# Mutating a minibinder against a saposin-like protein

The target is the saposin-like type B region 1 domain-containing protein of Calicophoron daubneyi.

Target sequence: MNALFAVLFIVVAAQAKPIKTNSNCDLCLETMDKVKNLILGGATEADVLEEVLYFCSKMPLKERCKAKAKDSVKDWVKAKNKFYADEACLRLKACRAC

Starting minibinder: DLLEVLRRNGFKVEEVARKEDFVLYKLVARVRGVKFVMHLLYDEKGELVNVNIHKVRNEEDAEIAYRAQNALRLKYGLEPSDDFELFKRRVISQ

Predicted starting complex, target first:
């Protein structure tokens, strides 16, 4: 195993400097994990959309997020456990720097 | 490229989803006693667009994983998180 890679993977914390940060991706991942559980529990498209629109209201580009959510909700409900939070958050544009 | 670096260093990274506009890879590993699940998300241009830790066992591992996720994000031009409590909540209670 490459010792430098293992050290990089574990070590870095004490040297973090202020740079542009963004917790929107993590919030989106949490939201979409919750949404997936709601869908598996029988939630309707309206219930799912309400939850995702609430998340979108916290985004800098909230109207873009809401539009993407409306475009995607049918697909998420149909996919049930076959979609990943990562891909949903790509669709919502929450997990890439603007 | 992070996928290539991980595979060259002996990590088993498997493709778990693919569509026209993304490929998602998953890694389940233990490094220096920290067990974790990590996803790599690539776009249709082959660019790494996210690195996400998805699961760890406990708070101590979460702190280490949080710093690792942020370091990897920074290295590959992505934005680190500034909310450890949110991260911790997300990765421990799956």

All structures and binding effects here are computed, not measured, and reflect how a structure prediction model judges the interface.

## F22P, R32Q and A71L

What do F22P, R32Q and A71L do to the starting design? Binder F22, in strand 2, packs against target E87, L90 and R91, while loop residue R32 touches target I10 and A71 has no steady contact.

The variant is predicted to bind much more weakly, with no reliable pose. Proline removes the aromatic ring and suits strands poorly, though the other mutations may contribute. The starting design remains the current lead.

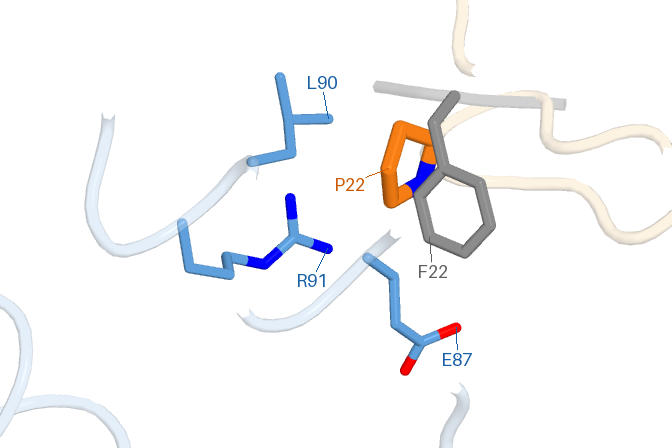
Binder F22P overlaid on the earlier pose near target E87, L90 and R91, with the old side chain gray, the new one orange and target residues blue. The close-ups each come from a single predicted structure, whose polar contacts are dashed; the text follows the consensus of the predictions, so the two can differ.

## F22E

How does F22E fare alone, replacing the binder's ring against target E87, L90 and R91?

The predicted effect is strongly negative, and the complex cannot be placed with confidence. Glutamate could in principle pair with target R91, but it probably covers L90 poorly and brings like charge close to E87.

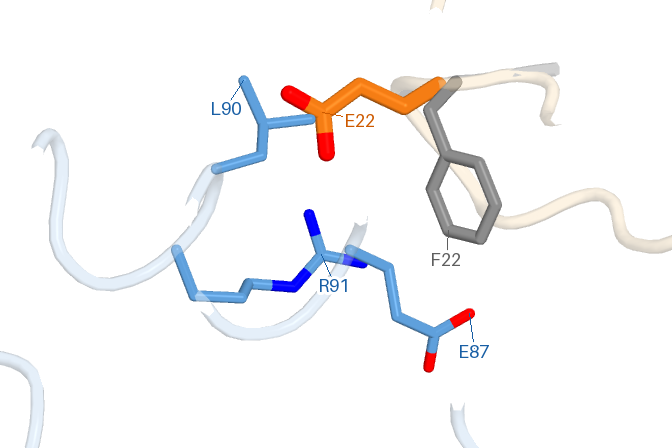
Binder F22E overlaid on the earlier pose, with target E87, L90 and R91.

## R67G, A71K and R90N

What follows from R67G, A71K and R90N? Binder R67 and A71, in helix 2, have no steady contacts. R90, in helix 3, forms a salt bridge with target D26 and lies against L29 and E30.

This is a far poorer predicted binder, without a dependable pose. Short, neutral asparagine cannot replace the salt bridge, and glycine may also loosen helix 2.

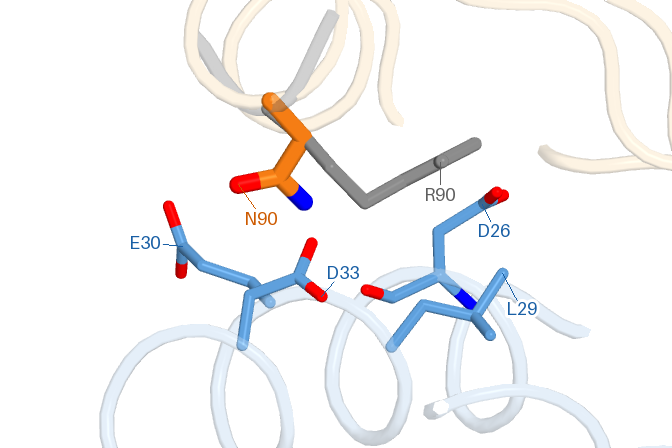
Binder R90N overlaid on the earlier pose, with target D26, L29, E30 and D33.

## V16I

What happens with V16I, where the binder's strand 1 rests on target Y84?

The modelled interface improves, and this variant becomes the current lead. I16 still packs on Y84, and binder K19 gains contact with target E87, although binder H39 leaves Y84 and H54 loses its hydrogen bond to target D86. Isoleucine keeps the branched shape that strands favor, and its extra carbon may fit the tyrosine better.

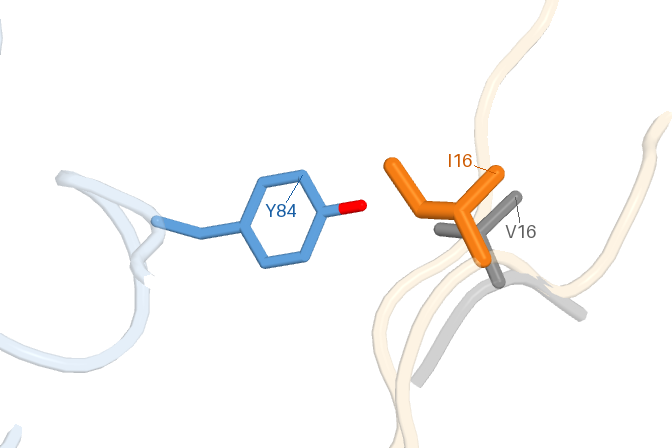
Binder V16I beside target Y84.

## I16V, F22Y and R32N

How do I16V, F22Y and R32N compare with the current lead? There, binder I16 touches target Y84, F22 touches E87 and L90, and R32 touches A6.

The variant is expected to be a weaker binder and is set aside. Y22 keeps the ring's contacts and adds target R91, while N32 meets target F5. The pose shifts, however, and binder V49 and R89 lose their packing on target R96 and E30. Undoing V16I may explain some of the decline, so tyrosine cannot be judged separately.

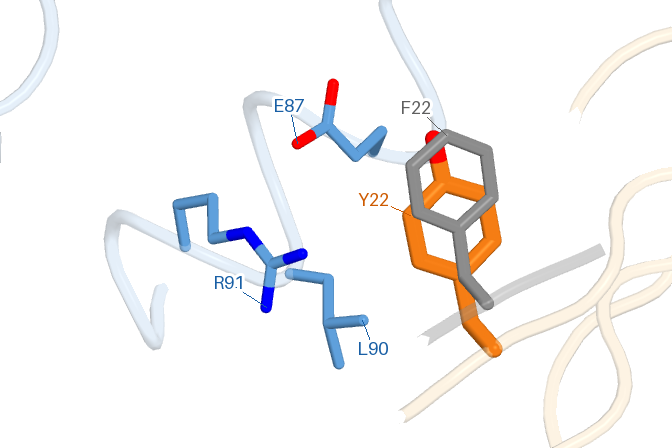
Binder F22Y with target E87, L90 and R91.

## G10L, V31M and Q94F

What about G10L, V31M and Q94F? Binder G10 grazes target N2, strand residue V31 packs against F5 and A6, and the terminal Q94 hydrogen-bonds to D33.

The predicted effect is negative. L10 finds no steady partner, M31 touches target F5 and F9, and F94 only brushes target N37. Binder R90 also loses its salt bridge to target D26, and binder E79 its hydrogen bond to target N22. These polar losses plausibly outweigh the rearranged hydrophobic packing.

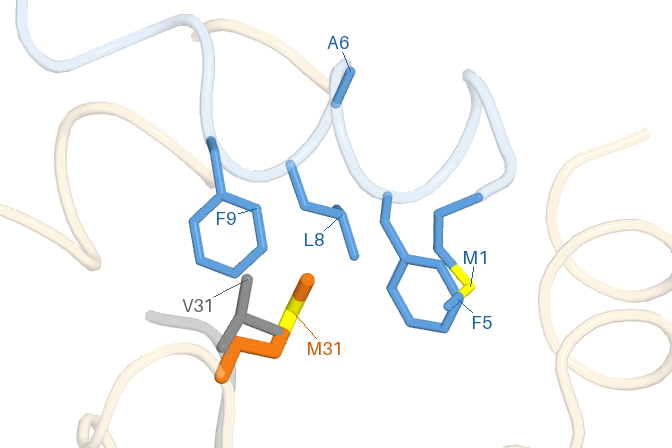
Binder V31M near target F5, A6 and F9.

## N9R, R90H and Q94I

Where do N9R, R90H and Q94I take the design? Binder N9, in helix 1, hydrogen-bonds to target N2 and touches L4. R90 pairs with target D26, and Q94 bonds to D33.

The modelled interface deteriorates sharply, leaving no trustworthy pose. Histidine lacks arginine's reach and is mostly uncharged, and isoleucine's side chain cannot hydrogen-bond. Both could weaken the hold on this acidic target helix, though neither is tested alone.

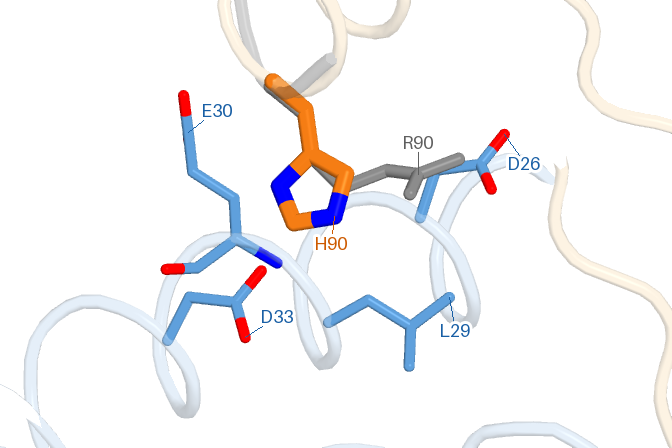
Binder R90H overlaid on the earlier pose, with target D26, L29, E30 and D33.

## H39F

What does H39F do in the binder's strand 3, where histidine packs against target D86 and hydrogen-bonds to it?

The variant is predicted to bind far more weakly, and no convincing pose emerges. Phenylalanine keeps a flat ring but has no nitrogen to bond with the aspartate. It probably leaves that charge covered without a suitable partner.

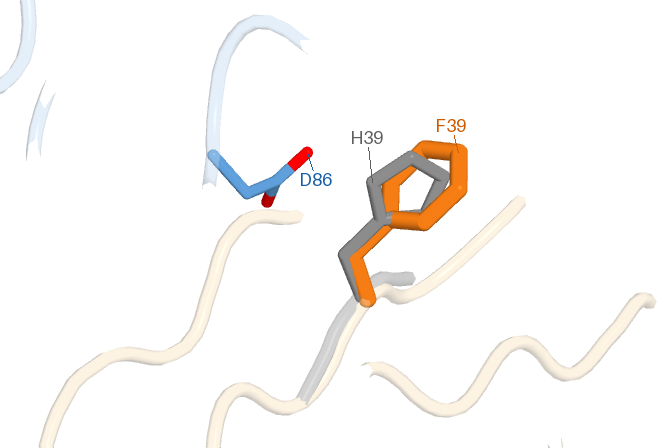
Binder H39F overlaid on the earlier pose, beside target D86.

## I16N, L24Y and L86M

What comes of I16N, L24Y and L86M? Binder I16 and L24 both touch target Y84, with L24 also against D86. Binder L86, in helix 3, rests on target D26, L27 and E30.

The result is a much poorer predicted binder with an uncertain pose. Polar asparagine and bulky tyrosine may spoil the fit around target Y84, while methionine's effect cannot be separated from theirs.

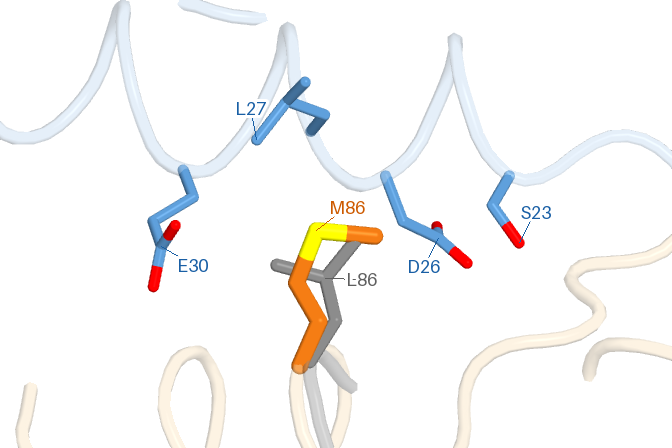
Binder L86M overlaid on the earlier pose, with target D26, L27 and E30.

## L24Q, R89Q and Q94H

How does the binder respond to L24Q, R89Q and Q94H? Its L24 packs against target Y84 and D86, its R89 forms a salt bridge with E30, and its Q94 bonds to D33.

Predicted binding is far weaker, with no settled arrangement of the chains. The glutamines remove a hydrophobic contact and a charge pair, and either loss could matter.

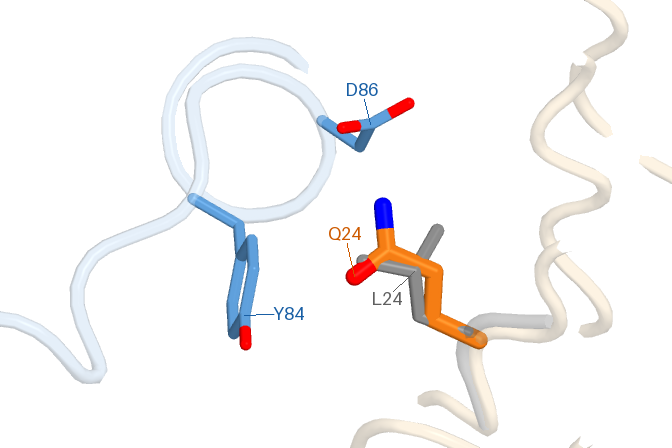
Binder L24Q overlaid on the earlier pose, with target Y84 and D86.

## F22R, L74M and D82H

What is the effect of F22R, L74M and D82H? Binder F22 covers target E87 and L90, L74 grazes I19, and loop residue D82 hydrogen-bonds to T21.

It is strongly negative in the prediction, which yields no reliable pose. Arginine puts positive charge near target R91 in place of the hydrophobic ring, and histidine may disturb the loop's bond to target T21.

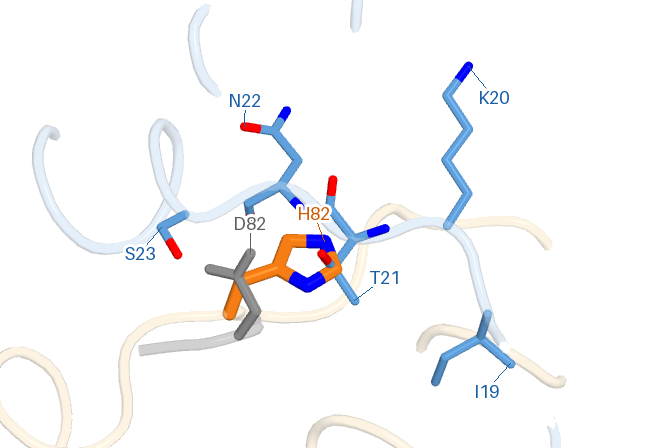
Binder D82H overlaid on the earlier pose, with target T21, N22 and S23.

## V49M, N50M and Y66F

What happens with V49M, N50M and Y66F? In the binder's strand 4, V49 touches target R96 and N50 touches C95. Y66, in helix 2, has no steady contact.

The variant is predicted to bind more tightly and becomes the current lead. M50 packs against target D86, L90 and C95, whereas M49 only skims the target's tail and F66 stays out of contact. Binder L6 and F11 also pick up target L4. A long, flexible, nonpolar side chain at 50 is a plausible source of the gain, though no variant isolates it.

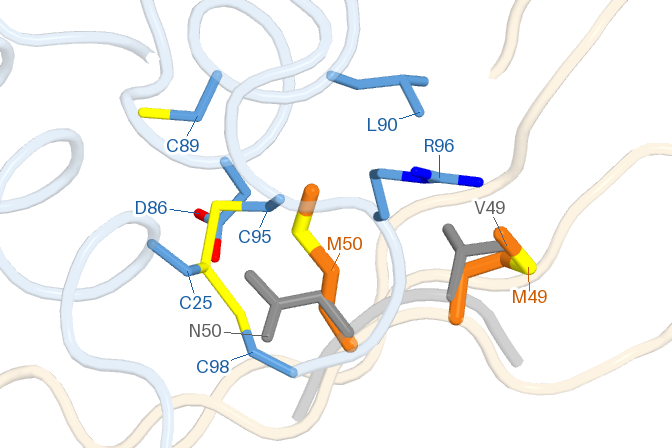
Binder N50M and V49M with target D86, L90, C95 and R96.

## F11G

What does F11G do, removing a ring in a binder loop that touches target L4?

The modelled interface is essentially unchanged in quality, so the current lead stays. G11 has no steady contact, and binder L6 and R67 let go of target L4 and V12. This suggests that these contacts with the target's N-terminal segment contribute little.

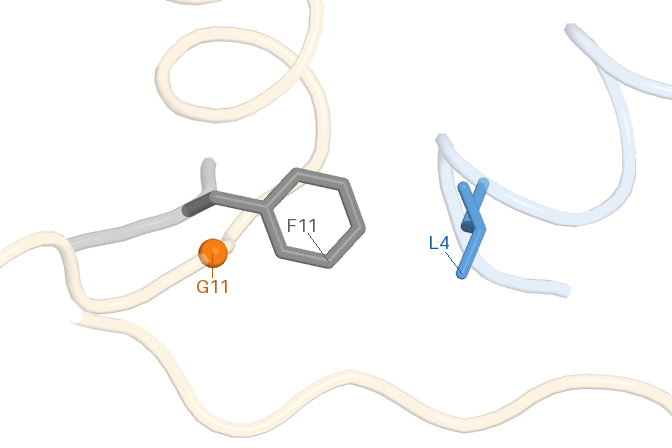
Binder F11G near target L4.

## F22L, L24E and M50L

How do F22L, L24E and M50L fare together? Binder F22 touches target E87, L90 and R91, L24 touches Y84 and D86, and M50 touches D86, L90 and C95.

The variant is expected to be a much weaker binder, and its placement is unresolved. Glutamate at 24 would sit beside target D86, making repulsion likely. The leucines remain hydrophobic but may lack the shape or reach of the residues they replace.

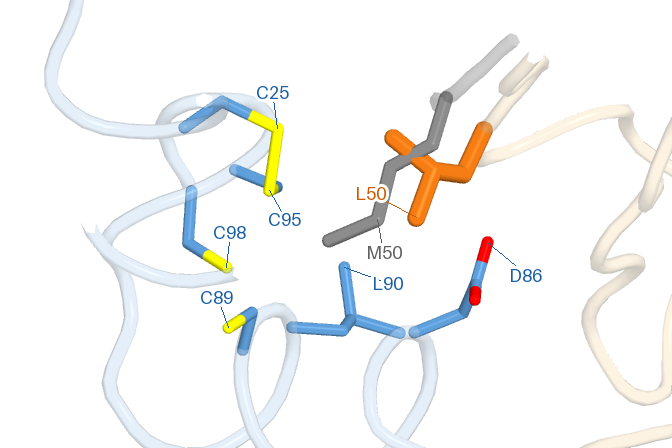
Binder M50L overlaid on the earlier pose, with target D86, L90 and C95.

## R32D, M50N and S81D

What results from R32D, M50N and S81D? Binder R32 lies against target F5 and F9, M50 against D86, L90 and C95, and loop residue S81 hydrogen-bonds to D26.

The modelled interface deteriorates greatly, with no credible pose. Asparagine at 50 was tolerated in earlier leads, so the reversal alone seems insufficient. Binder D81 is a likelier cause, since it replaces a hydrogen-bond donor with like charge next to target D26.

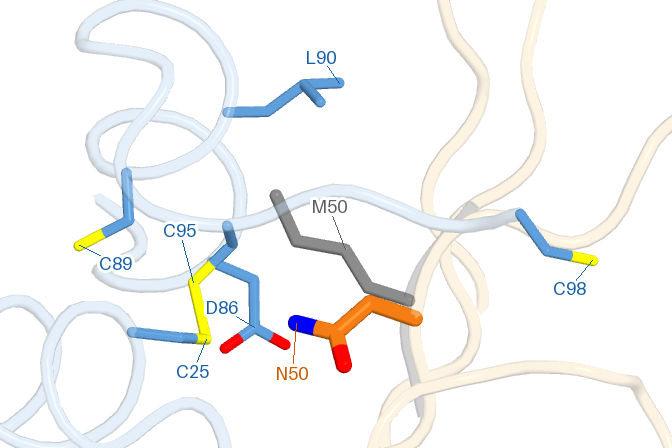
Binder M50N overlaid on the earlier pose, with target D86, L90 and C95.

## A17T, L86V and Q94N

What about A17T, L86V and Q94N? Binder A17, in strand 1, packs against target Y84, L86 rests on D26, L27 and E30, and Q94 bonds to D33.

This is a far poorer predicted binder. The pose moves, and although N94 keeps its bond, V86 misses target L27, T17 hardly reaches target Y84, and binder I16 loses that tyrosine. New bonds from binder E15 to target K82 and Y84 apparently cannot make up for the lost packing.

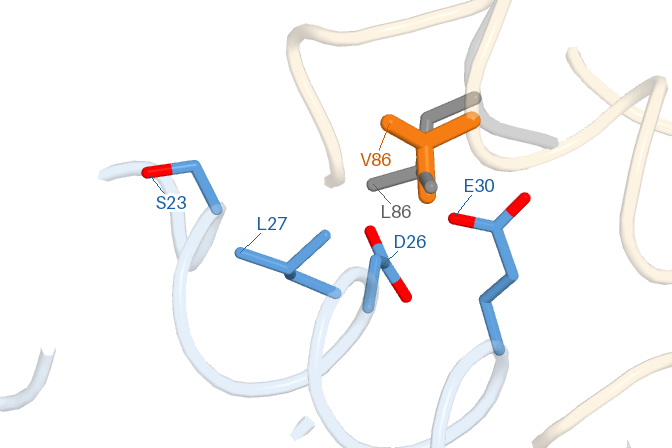
Binder L86V with target D26, L27 and E30.

## L74F, D82V and Q94E

How do L74F, D82V and Q94E compare? Binder L74, in helix 2, brushes target Q15, while D82 and Q94 hydrogen-bond to target T21 and D33.

The variant is predicted to bind more weakly. In a shifted pose, V82 touches target T21 without bonding to it, and neither F74 nor E94 holds a steady contact. The lost hydrogen bonds may explain this, along with repulsion between binder E94 and target D33.

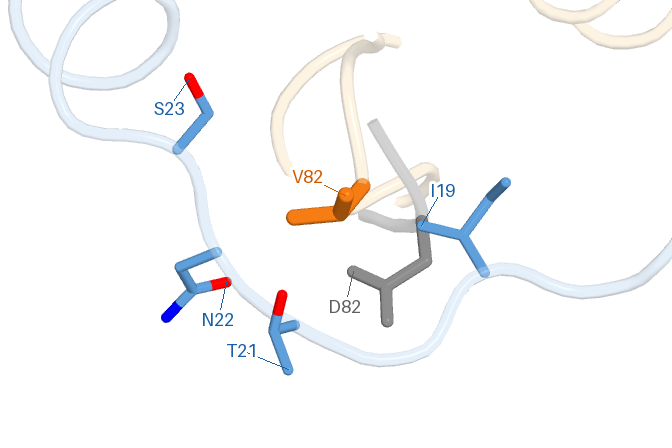
Binder D82V with target T21, N22 and S23.

## R30E, A71F and E79I

What do R30E, A71F and E79I do? Binder R30, in strand 2, has no steady contact, and A71 touches target V11 and V12. Loop residue E79 hydrogen-bonds to target N22 and, through its backbone, to A97.

The predicted effect is positive, and the variant becomes the current lead. I79 packs against target K20, T21 and C98, while E30 and F71 of the binder have no steady partners. Binder Q69 gains a hydrogen bond to target D26, and several contacts with target L4 and F5 disappear. Isoleucine may fit well between the target's loop and tail, but the credit belongs to the mutations together.

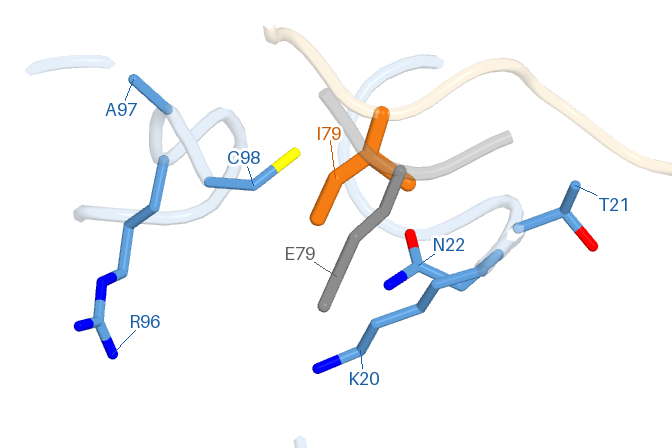
Binder E79I with target K20, T21, N22 and C98.

## What does this target want from a binder?

The best design carries V16I, R30E, V49M, N50M, Y66F, A71F and E79I. It is predicted to bind far more tightly than the starting design, with a confidently modelled interface.

Final sequence: DLLEVLRRNGFKVEEIARKEDFVLYKLVAEVRGVKFVMHLLYDEKGELMMVNIHKVRNEEDAEIAFRAQNFLRLKYGLIPSDDFELFKRRVISQ

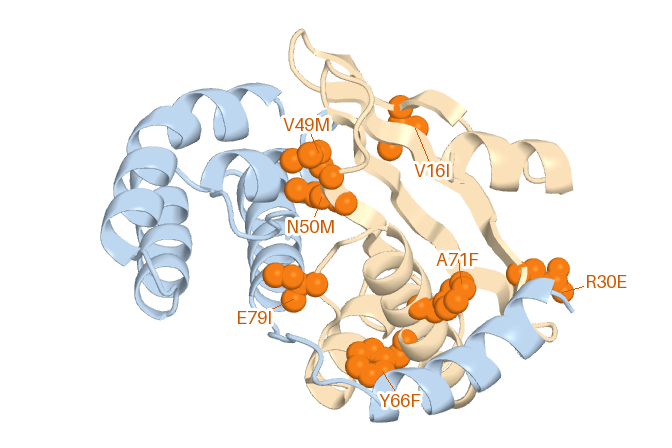
The final complex, with the target pale blue, the binder pale orange and side chains that differ from the start as orange spheres.

The predictions favor nonpolar side chains on the binder's strands: I16, A17 and L24 against target Y84, and F22 and M50 around target L90. Polar partners meet target D86, namely binder H39, N52 and H54. Single mutations support I16, F22 and H39 directly, while the other preferences rest on combined mutations or modelled contacts.

Along the target's acidic helix, the predictions favor binder R73 and R90 pairing with D26, Q69 and S81 hydrogen-bonding to it, R89 pairing with E30, and L86 reaching L27. Beside target T21, they favor a hydrophobic binder I79 and a hydrogen-bonding D82.

They argue against removing the ring at binder position 22, putting a nonpolar ring at 39, giving up the helix 3 arginines, or placing acidic side chains beside target D26 or D86. Contacts with the target's hydrophobic N-terminal segment appear dispensable.